# Mutating a nanobody against a Gilliamella leucine-rich repeat protein

An aspartate sits on a loop beside a phenylalanine and an isoleucine, putting a negative charge next to a greasy patch. That is the landmark of this site on a leucine-rich repeat protein from Gilliamella. All structures and binding effects here are model predictions, not experimental findings.

Target: MEKFIILLKKKGINYFIKNNKIIIDGNVDLYHTNIKALPNNLSISGHLNLAHSHIEELPQNLVIGGNLNLSYTHIQTLPDNLSVGGDLYLAYSDIKTLPNTFFVEEI

Starting nanobody: DVQLQASGGGSVQAGGSLRLSCVASQNIFEDFLSGWYRQVPGSQRERVALIFFSYKDYAGSVEGRFTISRDNAKNSIYLQMNNLKPEDSAVYYCRASDGNNYWGQGTQVTVSS

Here is the predicted structure of the unmutated complex.
């Protein structure tokens, strides 16, 4: 939580909190960062780029309106309650299976 | 618990317009990823339009003809469908998601040539 908020402020990314959710109305580019985790109950209206990051797992109740890029990460699993409105990019990740409840148009 | 109810389907000639409505039992469209999907029998449900905060997206086949909108005071989202084509005939469903998926009942749209 605190480490992620510090990173948002450093990148000049505005956020707000509503109903115990962290909400970012825009795109979030964390390409090639050392971030390892995201807070639970995060909503990003646009695209989230985590490619080439050190992300180890995705949080619960992550909602992305646009595309989610997990390419070139070591992530191994996705949470059952991940919601992605756009495309999910997994090239050169360690993902083997998708959750049964997951709804995307392209993997 | 969250319940969604879609309405506004019907029959129209090609070139006509329809407006779909989806009403939620709670005020969820402010912060849920929401949208419209459609399905022809024997096919997979396909994404038509999405709205999430200021973000909107449309399937290429409906771009420029369909408009998604939201009225938070009425706990509703809408799909304005203009210049309808026979290919748009389908059952239309609304969806909202906070990580869990909530679907409305379908509403039939039939476009005759």
């Amino acid at each position: 939580m605190e480490k992620f908020i510090i990173l948002l402020k450093k990148k000049g990314i505005n956020y707000f909190i509503k109903n115990n959710k962290i909400i970012i109305d825009g795109n979030v580019d964390l390409y090639h960062t050392n971030i390892k985790a995201l807070p639970n109950n995060l909503s990003i209206s646009g695209h989230l780029n985590l490619a080439h990051s050190h992300i180890e797992e995705l949080p619960q109740n992550l909602v992305i309106g646009g595309n989610l890029n997990l390419s070139y990460t070591h992530i191994q699993t996705l949470p059952d309650n991940l919601s992605v409105g756009g495309d999910l990019y997994l090239a050169y990740s360690d993902i083997k299976t998708l959750p049964n409840t997951f709804f995307v148009e392209e993997i | 618990d969250v319940q969604l109810q879609a309405s506004g389907g019907g029959s129209v000639q090609a070139g006509g317009s329809l407006r779909l409505s989806c009403v939620a039992s709670q005020n969820i469209f402010e912060d849920f990823l929401s949208g419209w999907y459609r399905q022809v029998p024997g096919s997979q449900r396909e994404r038509v339009a999405l709205i999430f905060f200021s973000y909107k997206d449309y399937a290429g086949s409906v771009e420029g003809r369909f408009t998604i909108s939201r009225d938070n005071a009425k706990n509703s989202i809408y799909l304005q469908m203009n210049n309808l084509k026979p290919e748009d005939s389908a059952v239309y469903y609304c969806r909202a998601s906070d990580g869990n998926n909530y679907w409305g009942q379908g509403t039939q749209v039939t476009v005759s040539s």

Numbering is sequential along each chain, with no antibody scheme. Every mutation is in the binder, made on the best design so far.

## Serine 54 to isoleucine, serine 97 to asparagine

Bottom line on this pair: much poorer predicted binding. Ser54 in CDR2 hydrogen-bonds to target Asp25 through both backbone and side chain, and Ser97 in CDR3 bonds to target Ser83. Isoleucine has no hydroxyl to offer, but without a reliable pose I can't apportion blame.

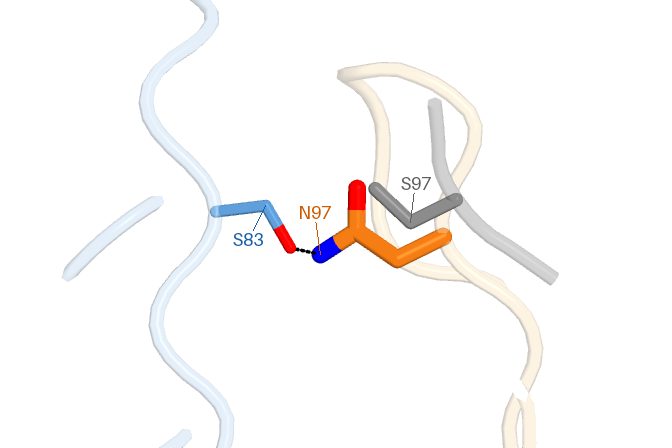
Serine 97 to asparagine near Ser83, with the old side chain gray, the new one orange and the target blue. These views use one predicted model apiece and draw its polar contacts as dashes; only those that persist from model to model count as bonds in the text.

## Serine 54 to aspartate, glycine 99 to arginine

What these mutations produce is far weaker modelled binding. The placement is uncertain, but Asp54 may repel target Asp25, and arginine adds bulk in CDR3 where Gly99 only brushes target Val63, Asn81 and Ser83.

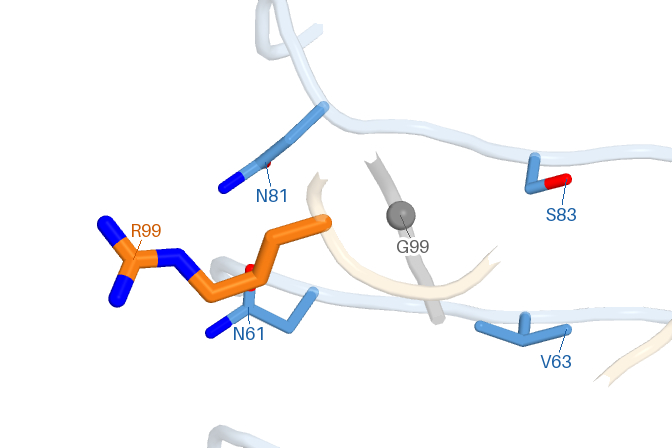
Glycine 99 to arginine, overlaid on the earlier pose, near target Asn61, Val63, Asn81 and Ser83.

## Aspartate 31 to tyrosine, serine 54 to glycine

For this variant, predicted affinity declines sharply. No trustworthy pose emerges. Tyrosine cannot keep the salt bridge from CDR1's Asp31 to target Lys21, and glycine drops the hydroxyl facing target Asp25. Either could matter.

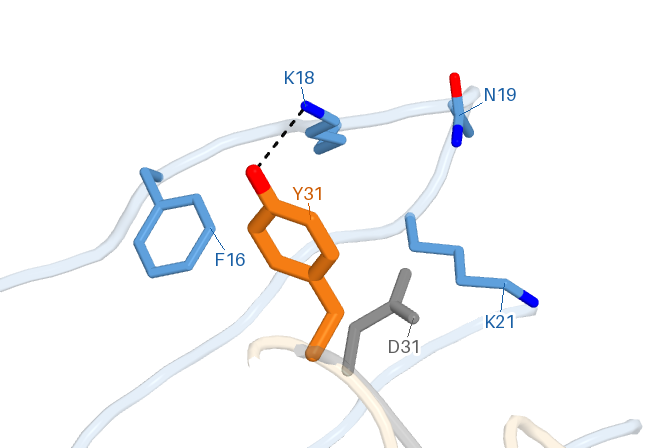
Aspartate 31 to tyrosine near target Phe16, Lys18, Asn19 and Lys21.

## Asparagine 101 to alanine

With alanine in place, computed binding is weaker than for the best design so far. Asn101 in CDR3 grazes target Thr101, while alanine makes no lasting contact. Elsewhere, binder Asp31 switches from target Lys21 to Lys18, and binder Tyr37 leaves target Phe103, so the cost may be indirect.

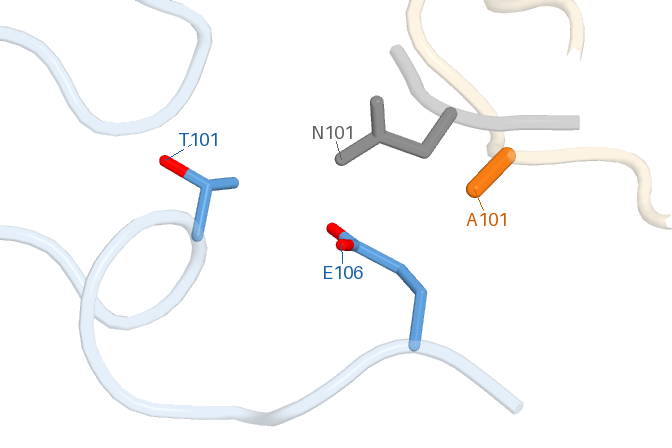
Asparagine 101 to alanine near target Thr101 and Glu106.

## Serine 54 to asparagine, asparagine 101 to aspartate

After these mutations, the binder is expected to hold on much more loosely. Asparagine can donate hydrogen bonds, but may lack serine's fit against target Asp25. Asp101 also adds charge at the interface's edge, and the unresolved pose leaves both explanations open.

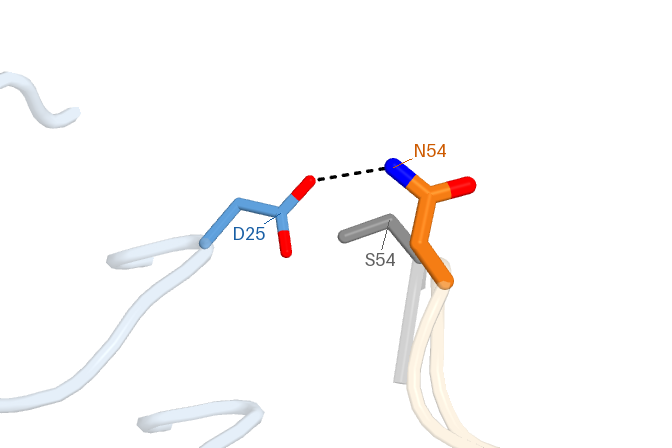
Serine 54 to asparagine beside target Asp25.

## Serine 54 to lysine, aspartate 98 to glutamine

The bottom line here is poorer predicted binding. Lysine complements target Asp25 in charge but may be too long to replace serine. Asp98 in CDR3 only skims target Lys21, Asn61 and Val63, and neither replacement can be placed reliably.

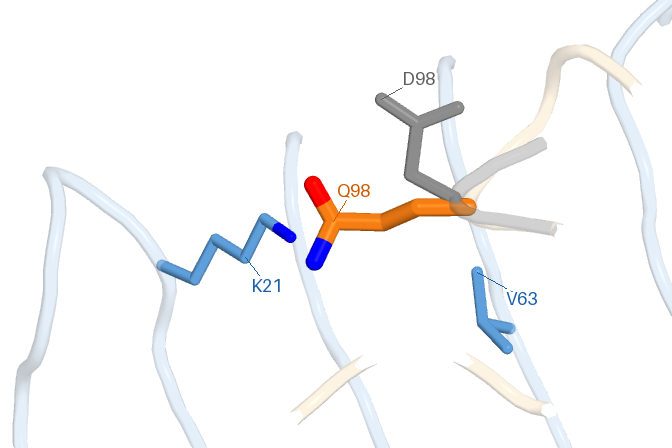
Aspartate 98 to glutamine, overlaid on the earlier pose, near target Lys21 and Val63.

## Arginine 95 to phenylalanine, asparagine 101 to serine

This pair produces tighter modelled binding, and both mutations carry forward. CDR3 position 95 trades its hydrogen bond to target Ser83 for a glancing touch, while position 101 now brushes target Phe103 instead of Thr101. These contacts don't explain the gain, and neither mutation can claim it alone.

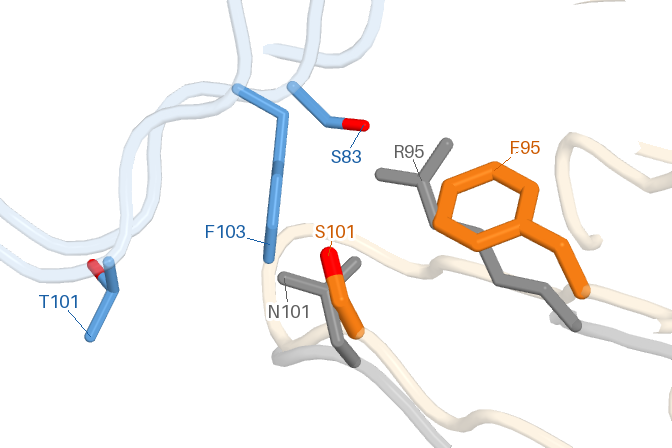
Arginine 95 to phenylalanine and asparagine 101 to serine near target Ser83, Thr101 and Phe103.

## Phenylalanine 53 to glycine, glycine 99 to methionine

Predicted affinity for this variant falls steeply. Phe53 in CDR2 covers target Phe16, Ile23, Asp25 and Ser45, and glycine would leave that patch bare. Methionine may also crowd Gly99's spot near target Val63, though the pose is too uncertain to tell.

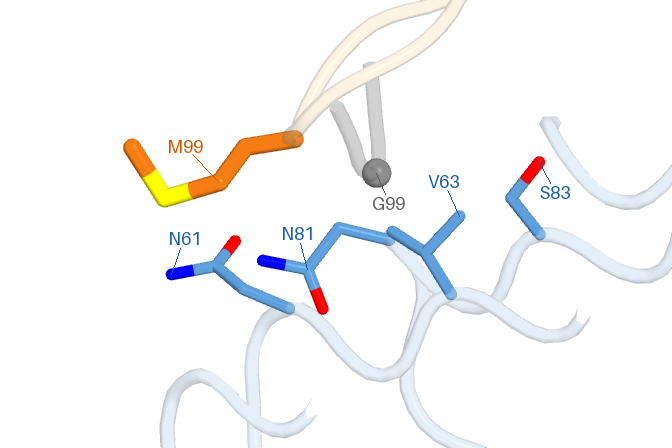
Glycine 99 to methionine, overlaid on the earlier pose, near target Asn61, Val63, Asn81 and Ser83.

## Leucine 33 to glutamine

With glutamine in place, computed binding is far weaker. Leu33 in CDR1 rests against target Val63, and the variant finds no convincing pose. A polar amide is probably a poor partner for that nonpolar surface.

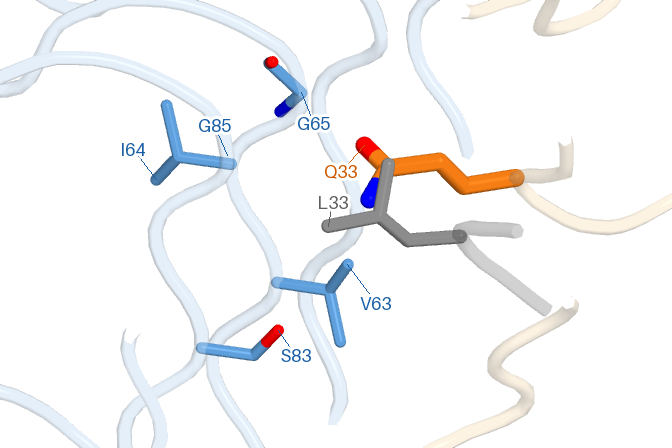
Leucine 33 to glutamine near target Val63, Ile64, Gly65, Ser83 and Gly85.

## Phenylalanine 52 to serine, serine 97 to isoleucine

After this pair, the predicted grip is much looser. Phe52 in CDR2 lies across target Ser43, Ile44, Ser45 and Val63, more than serine could cover. Isoleucine also removes Ser97's hydroxyl, the partner of target Ser83. Where the variant sits is unclear.

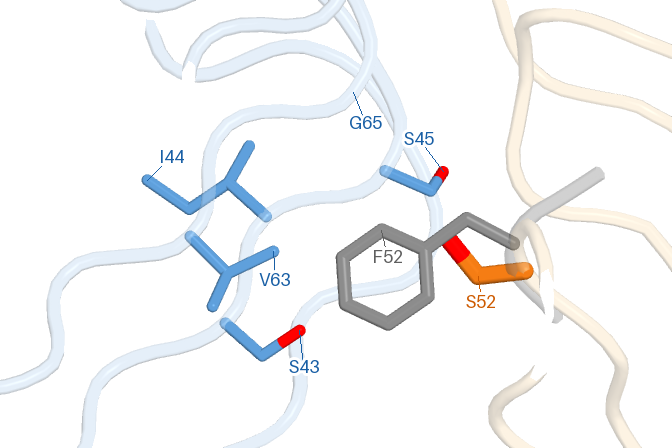
Phenylalanine 52 to serine near target Ser43, Ile44, Ser45, Val63 and Gly65.

## Phenylalanine 53 to tyrosine, serine 101 to alanine

Bottom line: improved predicted binding, so both mutations stay. Tyr53 keeps the packing on target Phe16, Ile23, Asp25 and Ser45, and its hydroxyl may suit the patch's polar rim. Ala101 grazes target Glu106 instead of Phe103, and binder Asp31 loses a hydrogen bond to target Asn19. Alanine 101 hurt earlier, which hints at tyrosine as the helper, but the background has changed.

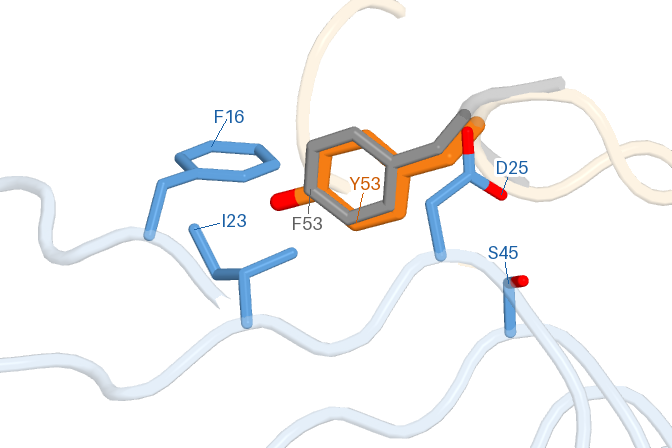
Phenylalanine 53 to tyrosine against target Phe16, Ile23, Asp25 and Ser45.

## Aspartate 31 to isoleucine

What isoleucine produces is much weaker modelled binding. By now Asp31 both lies against target Lys18 and forms a salt bridge with it. Isoleucine touches target Lys18 and Asn19 but cannot pair with the charge, the likely cost.

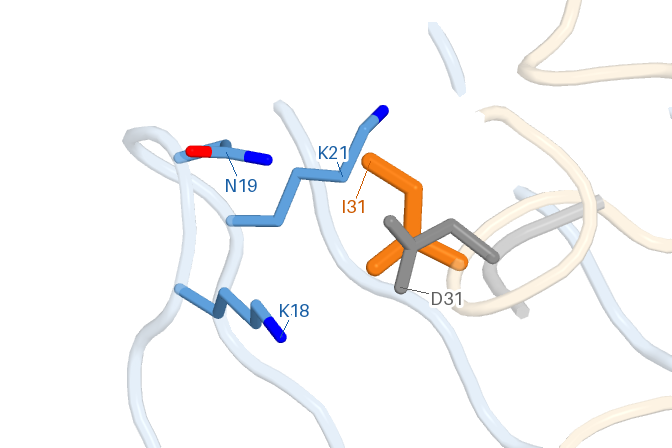
Aspartate 31 to isoleucine near target Lys18, Asn19 and Lys21.

## Aspartate 31 to tyrosine

For the tyrosine variant, predicted affinity declines. The ring also settles against target Lys18 and Asn19 and gives up the salt bridge. The loss is smaller than with isoleucine, but packing again seems no substitute for charge.

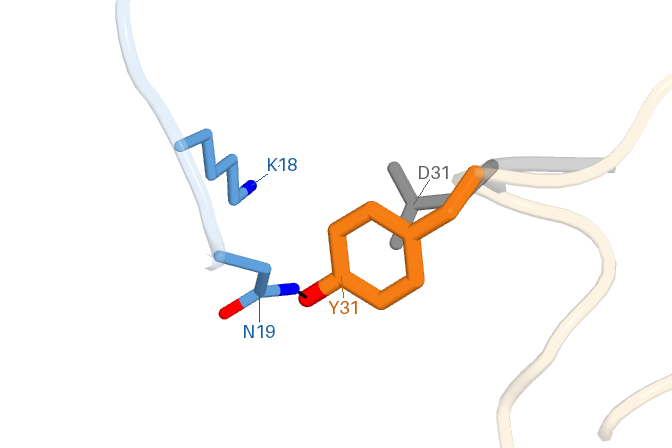
Aspartate 31 to tyrosine near target Lys18 and Asn19.

## Leucine 33 to alanine, phenylalanine 52 to glycine

With both in place, computed binding is far weaker than for the best design so far. Leu33 and Phe52 both press on target Val63, so shrinking them together probably hollows out the interface. No dependable pose remains.

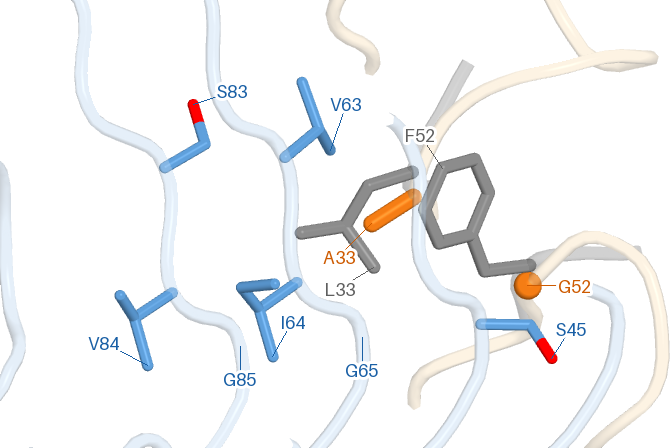
Leucine 33 to alanine and phenylalanine 52 to glycine, overlaid on the earlier pose, near target Ser45, Val63, Gly65 and Ser83.

## Aspartate 57 to serine

After this mutation, the binder is expected to hold on more tightly, and serine is kept. Neither residue at this CDR2 position makes lasting contact with the target. Removing a charge might act indirectly, but the contacts offer no explanation.

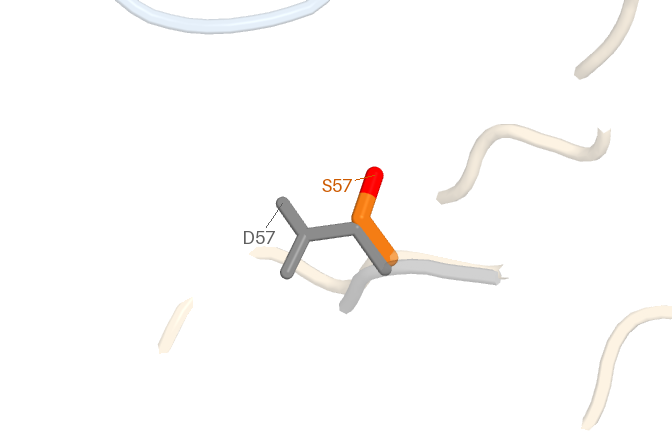
Aspartate 57 to serine, with no target residue close enough to draw.

## Leucine 50 to glutamine, glycine 99 to histidine

The bottom line is much poorer predicted binding. Gln50 in CDR2 keeps leucine's contact with target Gly85 and adds a hydrogen bond to its backbone. His99 meets target Asn61 and bonds to the backbone of target Asn81. However, binder framework Trp103 comes off target Phe103, so the new bonds may come at the expense of overall fit.

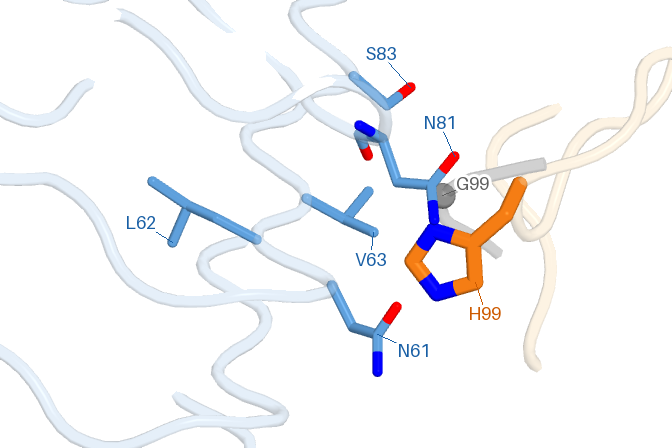
Glycine 99 to histidine near target Asn61, Leu62, Val63, Asn81 and Ser83.

## Glycine 99 to aspartate

Aspartate produces weaker modelled binding. Where glycine barely meets the target, Asp99 gains a salt bridge to target Lys21 and leans on Asn61. Every replacement here has appeared in a losing variant, so the loop may need glycine's small size or flexibility, though only this variant isolates the position.

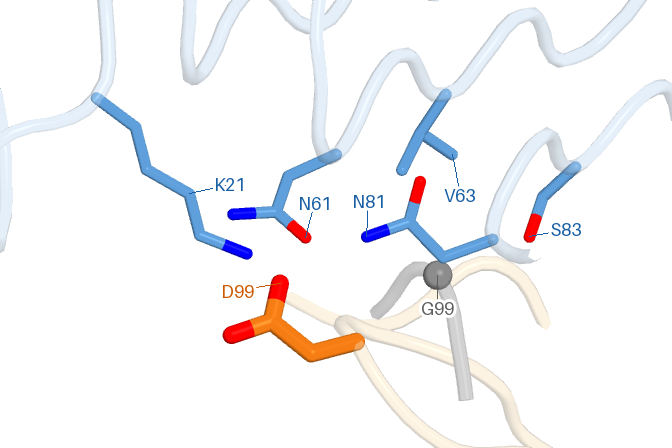
Glycine 99 to aspartate near target Lys21, Asn61, Val63, Asn81 and Ser83.

## What this target wants from a binder

The best design overall carries phenylalanine 53 to tyrosine, aspartate 57 to serine, arginine 95 to phenylalanine and asparagine 101 to alanine. It is predicted to bind far better than the start, with a confidently modelled interface.

Final nanobody: DVQLQASGGGSVQAGGSLRLSCVASQNIFEDFLSGWYRQVPGSQRERVALIFYSYKSYAGSVEGRFTISRDNAKNSIYLQMNNLKPEDSAVYYCFASDGNAYWGQGTQVTVSS

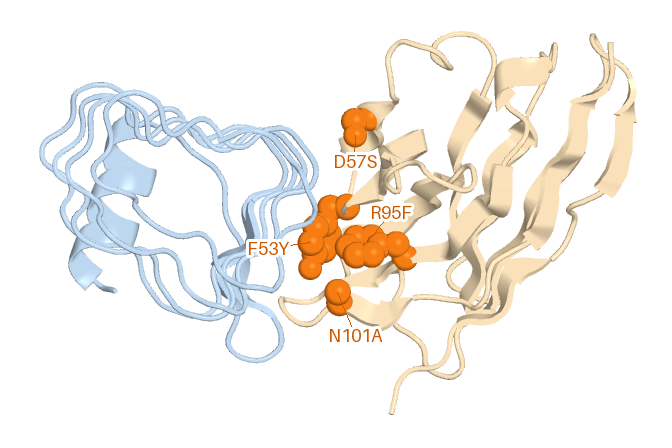
The final complex, with the target pale blue, the binder pale orange and mutated side chains as orange spheres.

The predictions favor broad aromatic and nonpolar cover: binder Leu33 and Phe52 on target Val63, and binder Tyr53 on target Phe16 and Ile23. Binder Leu50, Tyr55 and Trp103 extend that cover to target Gly85, the loops around Gly46 and Gly65, and Phe103, respectively.

They also favor acidic residues facing target Lys18, supplied by binder Glu30 and Asp31, and small hydroxyls at binder positions 54 and 97 for target Asp25 and Ser83. Of these, only Asp31 is tested alone.

On this evidence, avoid shrinking the nonpolar residues, making position 33 polar, neutralizing Asp31 or adding a side chain at position 99. An extra hydrogen bond or salt bridge does not by itself improve predicted binding.